# Designing a nanobody against phospholipase A2 cPm05

The target is basic phospholipase A2 cPm05 from Laticauda semifasciata: NLVQFTYLIQCANKGSRASYHYADYGCYCGAGGSGTPVDELDRCCKVHDDCYGEAEKMGCYPKLTMYNYYCGTEGPYCNTKTDCQRYVCACDLQAAKCFARSPYNNKNYNIDTSKRCK

The starting nanobody, numbered sequentially rather than by an antibody scheme: EVQLLESGGGEVQPGGSLRLSCAASGFTIKYYWMSWYRQAPGKQREWVSTILNDGKILYAESVKGRFTISRDNAKNTLYLQMSSLRAEDTAVYYCAKWDFRSPRDTFGVLLYWGQGTLVTVKP

Folding the sequences together gives this model.
């Protein structure tokens, strides 16, 4: 679920950046999305949004589904058994790793999406 | 202070019914996503049902048609009416409040949990 996603984000970046920095970034990080992603990090969010969209088409509830995960010394892992739990955890894990390797540009936090995301 | 107090659990025969209650204090439930989750012994906690702040209702497939989530805004209380109960419904049931807080220090998303109430469906 969304709370577990925030923990995966923190695990992947080893606590170097709190997950809320990714909750309102660019055109796709946070609520909804449209337009051209503004940078590499925003593209991670678009891929994650699309991954959740596919999960919803399968009949899953990605924001609510609780999966089994852990944080190891080499980063976060999914350890779960059902098709929805595996799919949603994979979406979140992919995004958390993508966020950790992508540059963060402070000017892209909290942008005016109505003007810039066409 | 956010508090969630579940009640109404107990033992029931297969096919029976129970109504769970979650008394909320410290916030007004109609403005938040409110969920029921459950955890069977030795298993991962799993989602059961959610009522969104706009009143939209969602159910896990395993309970759809048997469970009904509702709220009483005057009593600030969330309910789960369970019917046609099965042995696999045996679990501790948790009330949960979603909080999409300011994104400063708690990752922008929090769940607050109650203490849980035990439901046992006898074999």
């Amino acid at each position: 679920n969304l709370v577990q996603f925030t923990y995966l984000i923190q695990c992947a970046n080893k606590g170097s950046r709190a997950s809320y920095h990714y909750a309102d970034y660019g055109c796709y990080c946070g609520a909804g999305g449209s337009g051209t992603p503004v940078d590499e990090l925003d593209r991670c969010c678009k891929v994650h949004d699309d991954c959740y969209g596919e999960a919803e088409k399968m009949g899953c509830y990605p924001k609510l589904t609780m999966y089994n995960y852990y944080c190891g010394t080499e980063g976060p892992y999914c350890n779960t058994k059902t098709d929805c739990q595996r799919y949603v955890c994979a979406c979140d894990l992919q995004a958390a790793k993508c966020f950790a390797r992508s540059p963060y540009n402070n000017k892209n936090y909290n942008i005016d999406t109505s003007k810039r995301c066409k | 202070e956010v508090q969630l107090l579940e009640s109404g659990g107990g033992e029931v025969q297969p096919g029976g019914s129970l109504r769970l209650s979650c008394a909320a204090s410290g916030f007004t439930i109609k403005y938040y996503w409110m969920s029921w989750y459950r955890q069977a012994p030795g298993k991962q906690r799993e989602w059961v049902s959610t009522i969104l702040n706009d009143g939209k209702i969602l159910y896990a497939e395993s309970v759809k048609g048997r469970f009904t989530i509702s709220r009483d805004n005057a009593k600030n209380t969330l309910y789960l009416q369970m019917s046609s109960l099965r042995a696999e419904d045996t679990a501790v049931y948790y009330c949960a409040k979603w909080d999409f807080r300011s994104p400063r220090d708690t990752f922008g998303v929090l769940l607050y949990w109650g203490q849980g109430t035990l439901v046992t469906v006898k074999p």

Every structure and binding change here comes from a computer prediction, not from measurement.

## Mutant 1: W33Y/W98Y

If the binder takes on W33Y/W98Y, its predicted engagement with the target is severely impaired. In the starting design, binder Trp33 and Trp98 both lie against target Leu64, and Trp98 also meets target Asn1. Smaller tyrosine rings may cover this patch less well, but the mutant has no reliable pose to inspect. The starting design remains the incumbent, the best so far.

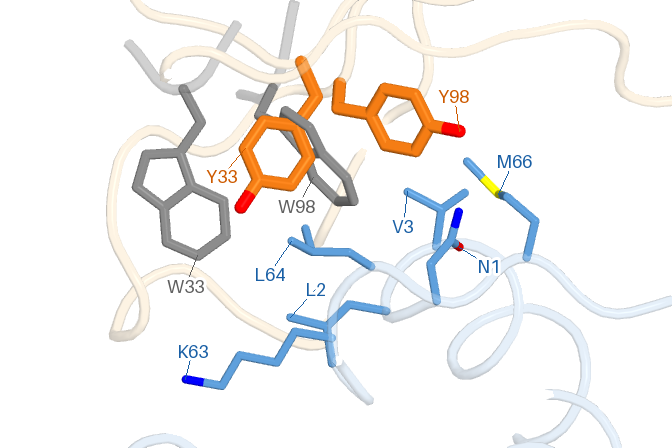
W33Y/W98Y near target Asn1, Lys63 and Leu64, with old side chains gray, new ones orange and target residues blue. In every panel, a dashed line is a polar contact in that particular model; a bond that most other predictions lack is treated as absent in the text.

## Mutant 2: W98Y/D105S

The W98Y/D105S mutant's predicted grip is far looser than before. In the incumbent, Trp98 sits against target Asn1 and Leu64, while binder Asp105 only grazes target Tyr20. No dependable pose emerges. Suspicion falls on the repeated W98Y, though it is not tested alone.

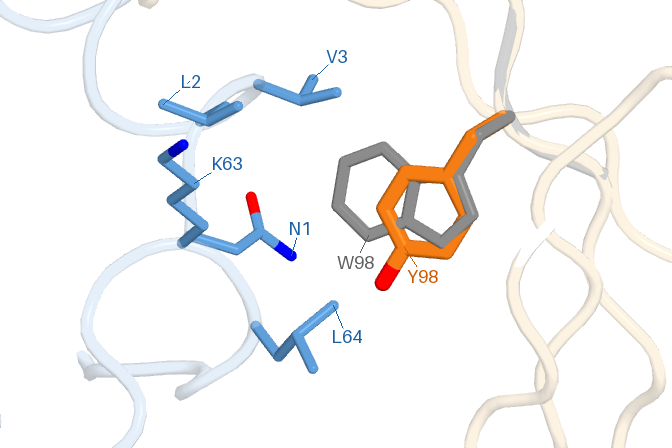
W98Y laid onto the incumbent's pose, near target Asn1, Leu2 and Leu64.

## Mutant 3: F100R/P103D

F100R/P103D, placed in the incumbent, shifts predicted binding sharply for the worse. In the binder's CDR3 loop, Phe100 originally meets target Leu2 and Pro103 meets target Tyr20. Charged side chains plausibly suit these nonpolar contacts poorly, although the mutant's placement is too uncertain to tell.

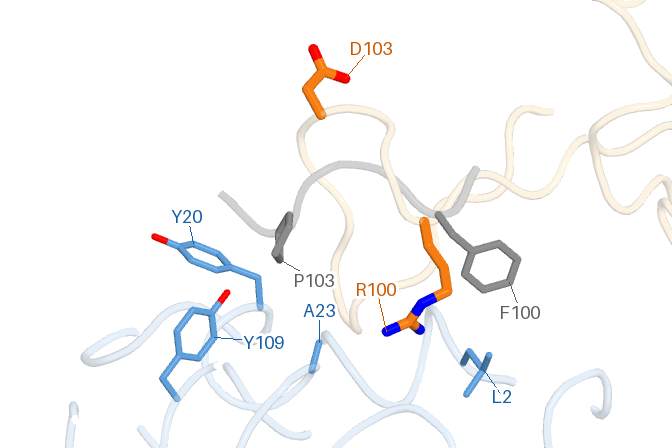
F100R/P103D laid onto the incumbent's pose, near target Leu2 and Tyr20.

## Mutant 4: F107Q/L110T

The binder is altered by F107Q/L110T, and its predicted grip tightens. Binder Phe107 lies against target Tyr7 and Gln10, whereas Gln107 uses its backbone to hydrogen bond with target Ser19. Binder position 110 only brushes target Val3, as leucine or threonine. More polar side chains may help CDR3 settle, but either replacement could be responsible. Both are carried forward in the new incumbent.

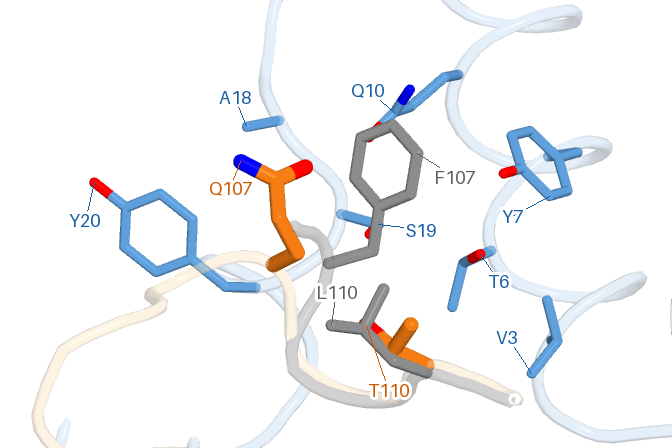
F107Q/L110T with target Val3, Tyr7, Gln10 and Ser19.

## Mutant 5: W98F/Q107I

Judged against the incumbent, W98F/Q107I confers diminished predicted binding. Binder Phe98 keeps the tryptophan's contact with target Leu64 but loses Asn1. Binder Ile107 trades the backbone hydrogen bond for a largely hydrophobic patch: target Phe5, Ser19, Tyr22, Ala23 and Phe99. The pose shifts, bringing binder Arg104 against target Ala31 and bonding binder Thr106 to target Gly30's backbone. These gains apparently fail to cover the losses.

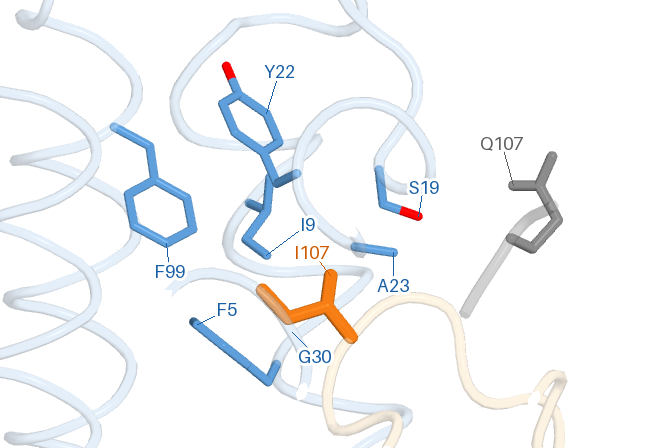
Q107I near target Phe5, Tyr22 and Phe99, with the old binder laid onto the new pose.

## Mutant 6: Y59F/F100Y

If the binder takes on Y59F/F100Y, its engagement is expected to weaken. Position 59 in CDR2 skims target Tyr61 either way. Binder Tyr100 loses the steady contact Phe100 makes with target Leu2, though binder Arg104 gains target Ala31. The added hydroxyl may be unwelcome beside a leucine.

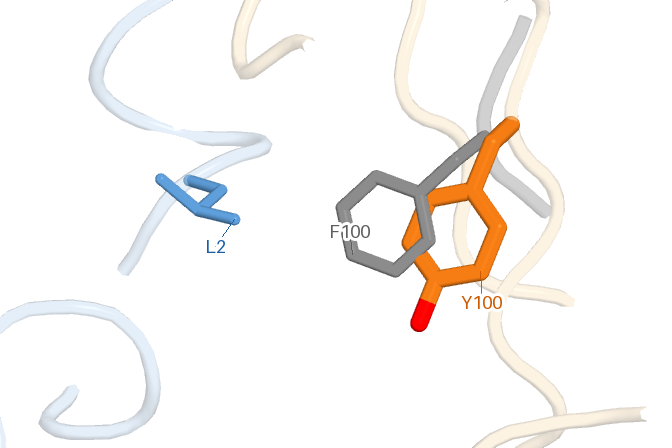
F100Y beside target Leu2.

## Mutant 7: L58Y/T106F

The L58Y/T106F mutant's modelled grip is about as tight as before. Binder Tyr58 rests on target Tyr61, as the leucine does. Binder Phe106 keeps threonine's contact with target Tyr20 and adds Ala18, while binder Gln107 gains a hydrogen bond to target Tyr7. The rings seem tolerated, but extra contact brings no clear benefit, so the incumbent stays.

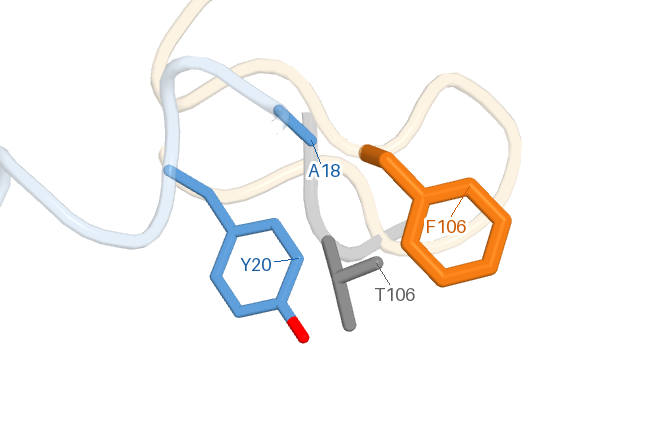
T106F with target Ala18 and Tyr20.

## Mutant 8: W33Y/T106L

W33Y/T106L, placed in the incumbent, shifts computed binding very unfavorably. Beforehand, Trp33 in CDR1 covers target Lys63 and Leu64, and binder Thr106 meets target Tyr20. Afterward, the binder cannot be placed reliably. Since position 106 appears to tolerate phenylalanine, losing Trp33 is the likelier cause.

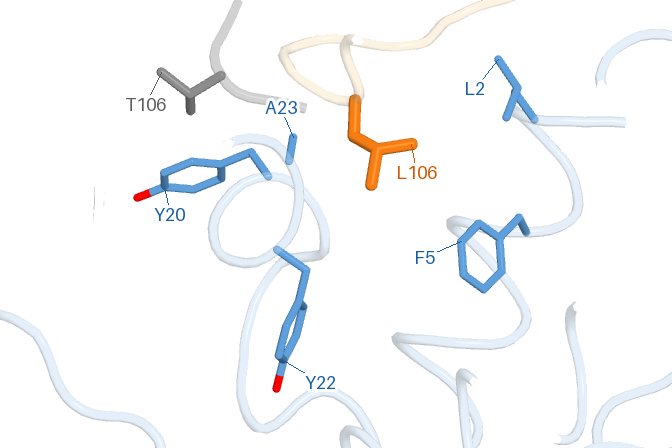
T106L laid onto the incumbent's pose, near target Tyr20, Tyr22 and Ala23.

## Mutant 9: F100R/Q107F

Altering the binder by F100R/Q107F loosens its predicted grip. Binder Arg100 finds no steady partner, giving up Phe100's contact with target Leu2. Binder Phe107 exchanges the bond to target Ser19 for packing against target Phe5, Ile9, Tyr22, Ala23 and Phe99. Either loss might outweigh that new hydrophobic contact.

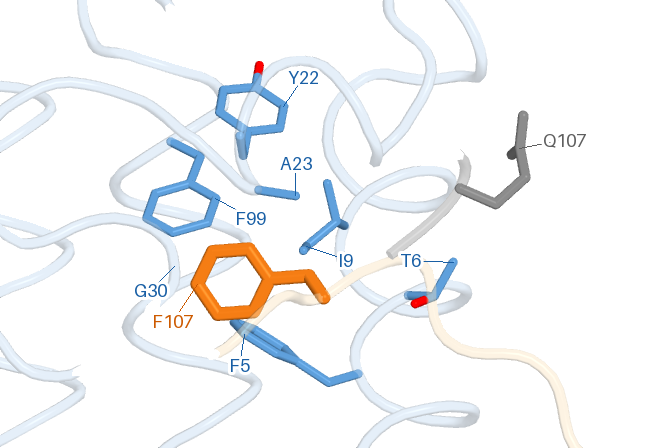
Q107F near target Phe5, Ile9 and Tyr22, with the old binder laid onto the new pose.

## Mutant 10: W98Y/T106I

Compared with the incumbent, W98Y/T106I confers much poorer predicted binding. Binder Tyr98 stays on target Leu64 and hydrogen bonds to target Lys63's backbone, but loses Asn1. Binder Ile106 leaves target Tyr20 and merely grazes Phe5, Thr6 and Ala23. A new hydrogen bond seems a poor exchange for the packing lost at both positions.

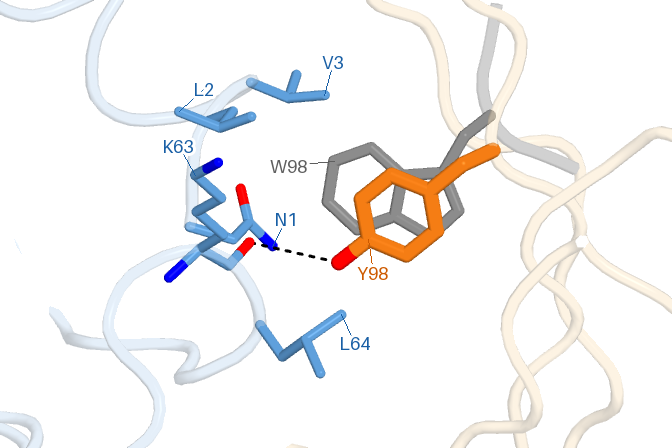
W98Y with target Asn1, Lys63 and Leu64.

## Mutant 11: Q107I/L111I

If the binder takes on Q107I/L111I, its modelled engagement is impaired. Binder Ile107 drops the backbone bond to target Ser19 and settles on the patch around target Phe5, Ile9 and Tyr22. Binder Ile111 keeps leucine's contact with target Val3. The backbones of binder Arg104 and Gly108 even gain hydrogen bonds, to target Ala31 and Thr6 respectively, so the contacts do not readily explain the decline.

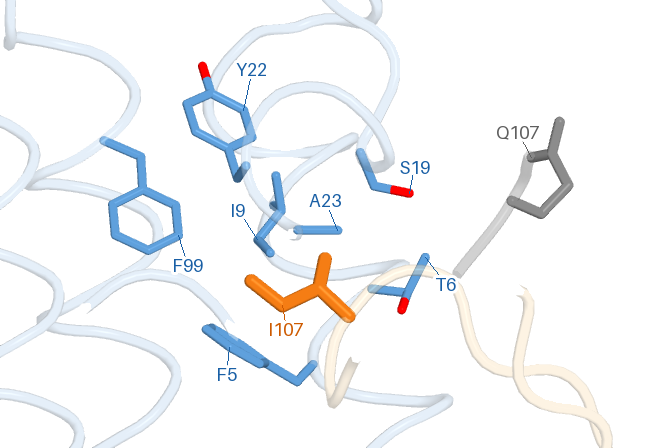
Q107I near target Phe5, Ile9 and Ser19, with the old binder laid onto the new pose.

## Mutant 12: Y59F/R101K

The Y59F/R101K mutant's predicted grip is essentially unchanged, and the incumbent stays. Binder position 59 still skims target Tyr61, and neither arginine nor lysine at 101 has a steady partner. Binder Gln107 picks up a hydrogen bond to target Tyr7. Y59F looks harmless here, which points toward F100Y as the trouble in mutant 6.

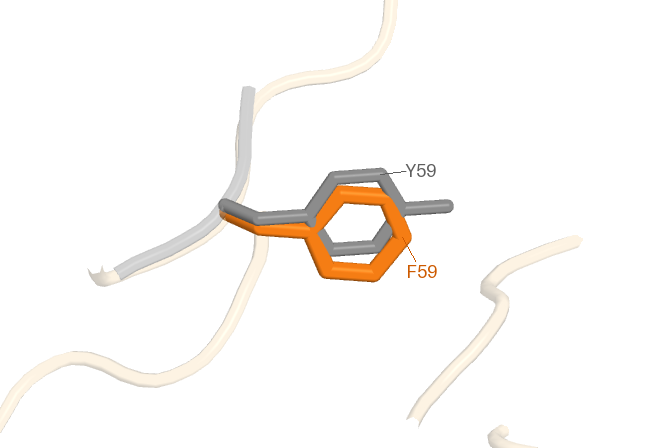
Y59F, with no target residue close enough to be drawn.

## Mutant 13: Q107F/L111I

Q107F/L111I, placed in the incumbent, shifts predicted binding unfavorably. Binder Phe107 lies against target Phe5, Tyr22, Ala23 and Phe99 while retaining the backbone bond to Ser19, and binder Ile111 still meets target Val3. A lost Ser19 bond therefore cannot explain every setback involving position 107. A hydrophobic residue there, or isoleucine's different branching at 111, may fit the loop less comfortably.

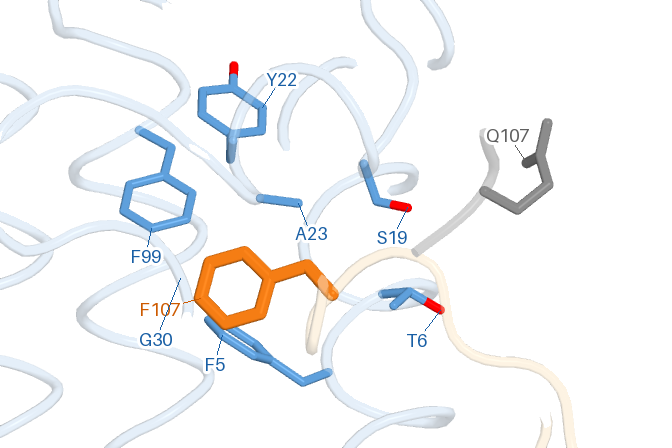
Q107F near target Phe5, Ser19 and Tyr22, with the old binder laid onto the new pose.

## Mutant 14: W33V/R101N

The binder is altered by W33V/R101N, and its computed grip loosens greatly. No trustworthy pose remains. The incumbent's Arg101 has no steady target contact, whereas its Trp33 covers target Lys63 and Leu64. Valine is probably too small to stand in for that broad ring, although R101N may contribute.

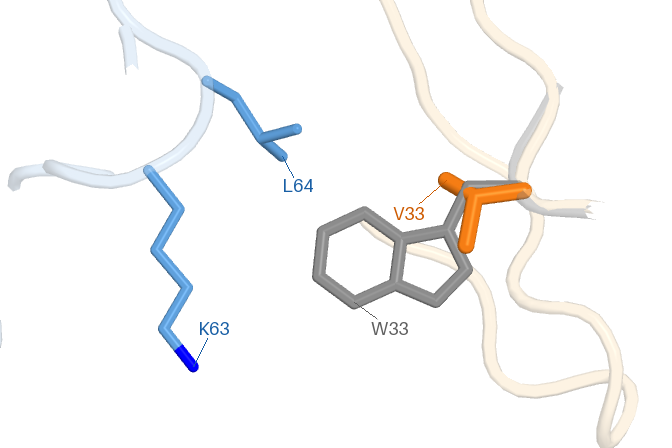
W33V laid onto the incumbent's pose, beside target Lys63 and Leu64.

## Mutant 15: Y59W/T110L

Judged against the incumbent, Y59W/T110L confers weaker predicted binding. Binder positions 59 and 110 still only brush target Tyr61 and Val3, respectively. New hydrogen bonds link binder Gln44 to target Met66 and binder Gly108 to target Ser19, so the contacts leave the decline unexplained. Because T110L undoes part of mutant 4, threonine may matter here, but the bulky Trp59 could equally be responsible.

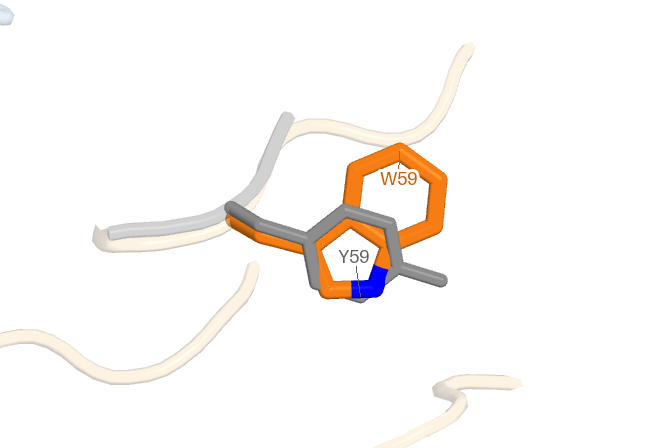
Y59W, with no target residue near enough to appear.

## Mutant 16: T106Q/G108W

If the binder takes on T106Q/G108W, its predicted engagement is enhanced. Binder Gln106 keeps threonine's contact with target Tyr20. Where binder Gly108 hardly reaches Tyr20, Trp108 spreads across target Phe5, Thr6, Ile9, Ser19, Tyr22, Ala23 and Gly30, and its backbone hydrogen bonds to Ser19.

This is much the same patch that isoleucine and phenylalanine reach from position 107. A broad ring at 108 may cover it from a better angle, though Gln106's share is not separated out. Both replacements join the incumbent.

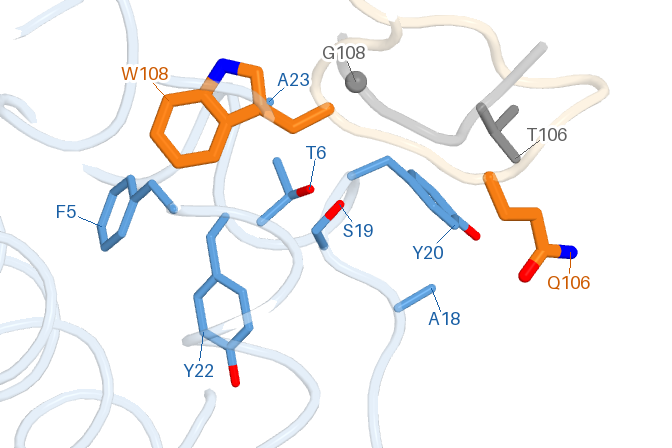
T106Q/G108W with target Phe5, Ser19, Tyr20 and Tyr22.

## Mutant 17: W33L/Q106I

The W33L/Q106I mutant's modelled grip is much looser than the new incumbent's. Binder Leu33 loses tryptophan's hold on target Lys63 and Leu64, and Ile106 only skims the target's Tyr20 region, where Gln106 packs. Binder Thr50, Lys64 and Trp108 also lose target Leu64, Tyr61 and Phe5, respectively. Despite gains such as a bond from binder Gln44 to target Gln85, the disruption appears to spread across the interface.

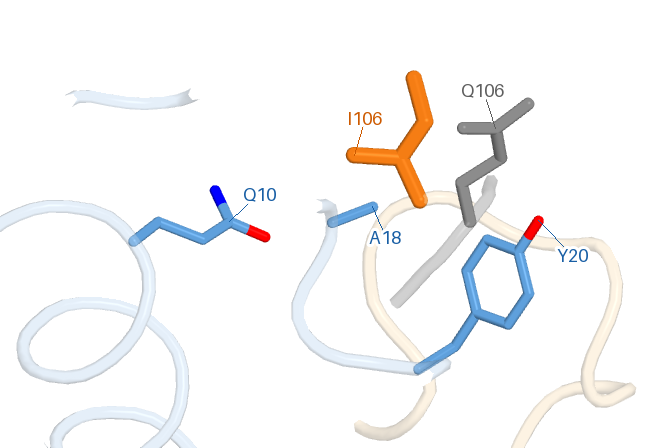
Q106I with target Gln10, Ala18 and Tyr20.

## Mutant 18: W108N/V109E

W108N/V109E, placed in the incumbent, shifts predicted binding steeply downward. Of the tryptophan's partners, binder Asn108 retains only target Thr6. Binder Val109 sits against target Leu2 and Val3, whereas Glu109 just brushes Val3 and Thr6. Among other losses, binder Phe100 leaves target Leu2 and binder Gln107 no longer bonds to target Ser19. A small amide and a carboxylate are probably poor matches for this greasy surface.

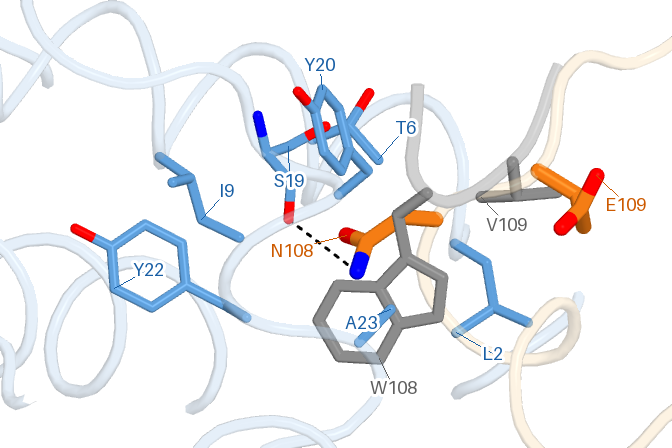
W108N/V109E with target Leu2, Thr6, Ile9 and Tyr22.

## What this target wants from a binder

The best design overall is mutant 16, carrying T106Q/F107Q/G108W/L110T, and it is predicted to bind far better than the start.

Its sequence: EVQLLESGGGEVQPGGSLRLSCAASGFTIKYYWMSWYRQAPGKQREWVSTILNDGKILYAESVKGRFTISRDNAKNTLYLQMSSLRAEDTAVYYCAKWDFRSPRDQQWVTLYWGQGTLVTVKP

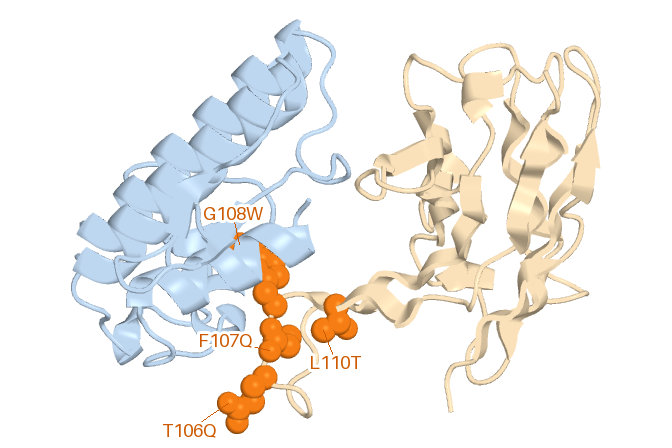
The final complex, with the target pale blue, the binder pale orange and side chains that differ from the start as orange spheres.

The confidently modelled interface rests on two regions. The first is the target loop around Leu64, which binder Trp33, Trp47, Thr50 and Trp98 surround, while framework Tyr37 and Gln44 hydrogen bond to the loop's backbone. The predictions favor keeping tryptophan at 33 and 98: every mutant that shrinks either fares worse, though each carries a second replacement.

The second is the helical surface spanning target Leu2 to Ala23. Here the predictions favor tryptophan at binder 108 for the patch around target Phe5 and Tyr22, with nonpolar binder Phe100, Val109 and Leu111 covering target Leu2 and Val3. Polar residues fit alongside: in the final model, binder Gln106 rests on target Tyr20, Gln107 bonds to target Ser19, and Arg101 forms a salt bridge with target Asp24. Binder Thr110 is worth keeping, though its role is unclear.

The predictions argue against charged or more polar side chains at binder 100, 108 and 109, and against hydrophobic ones at 107, even when they add contacts. They favor covering the target's hydrophobic patch from position 108 while leaving the tryptophans around target Leu64 in place.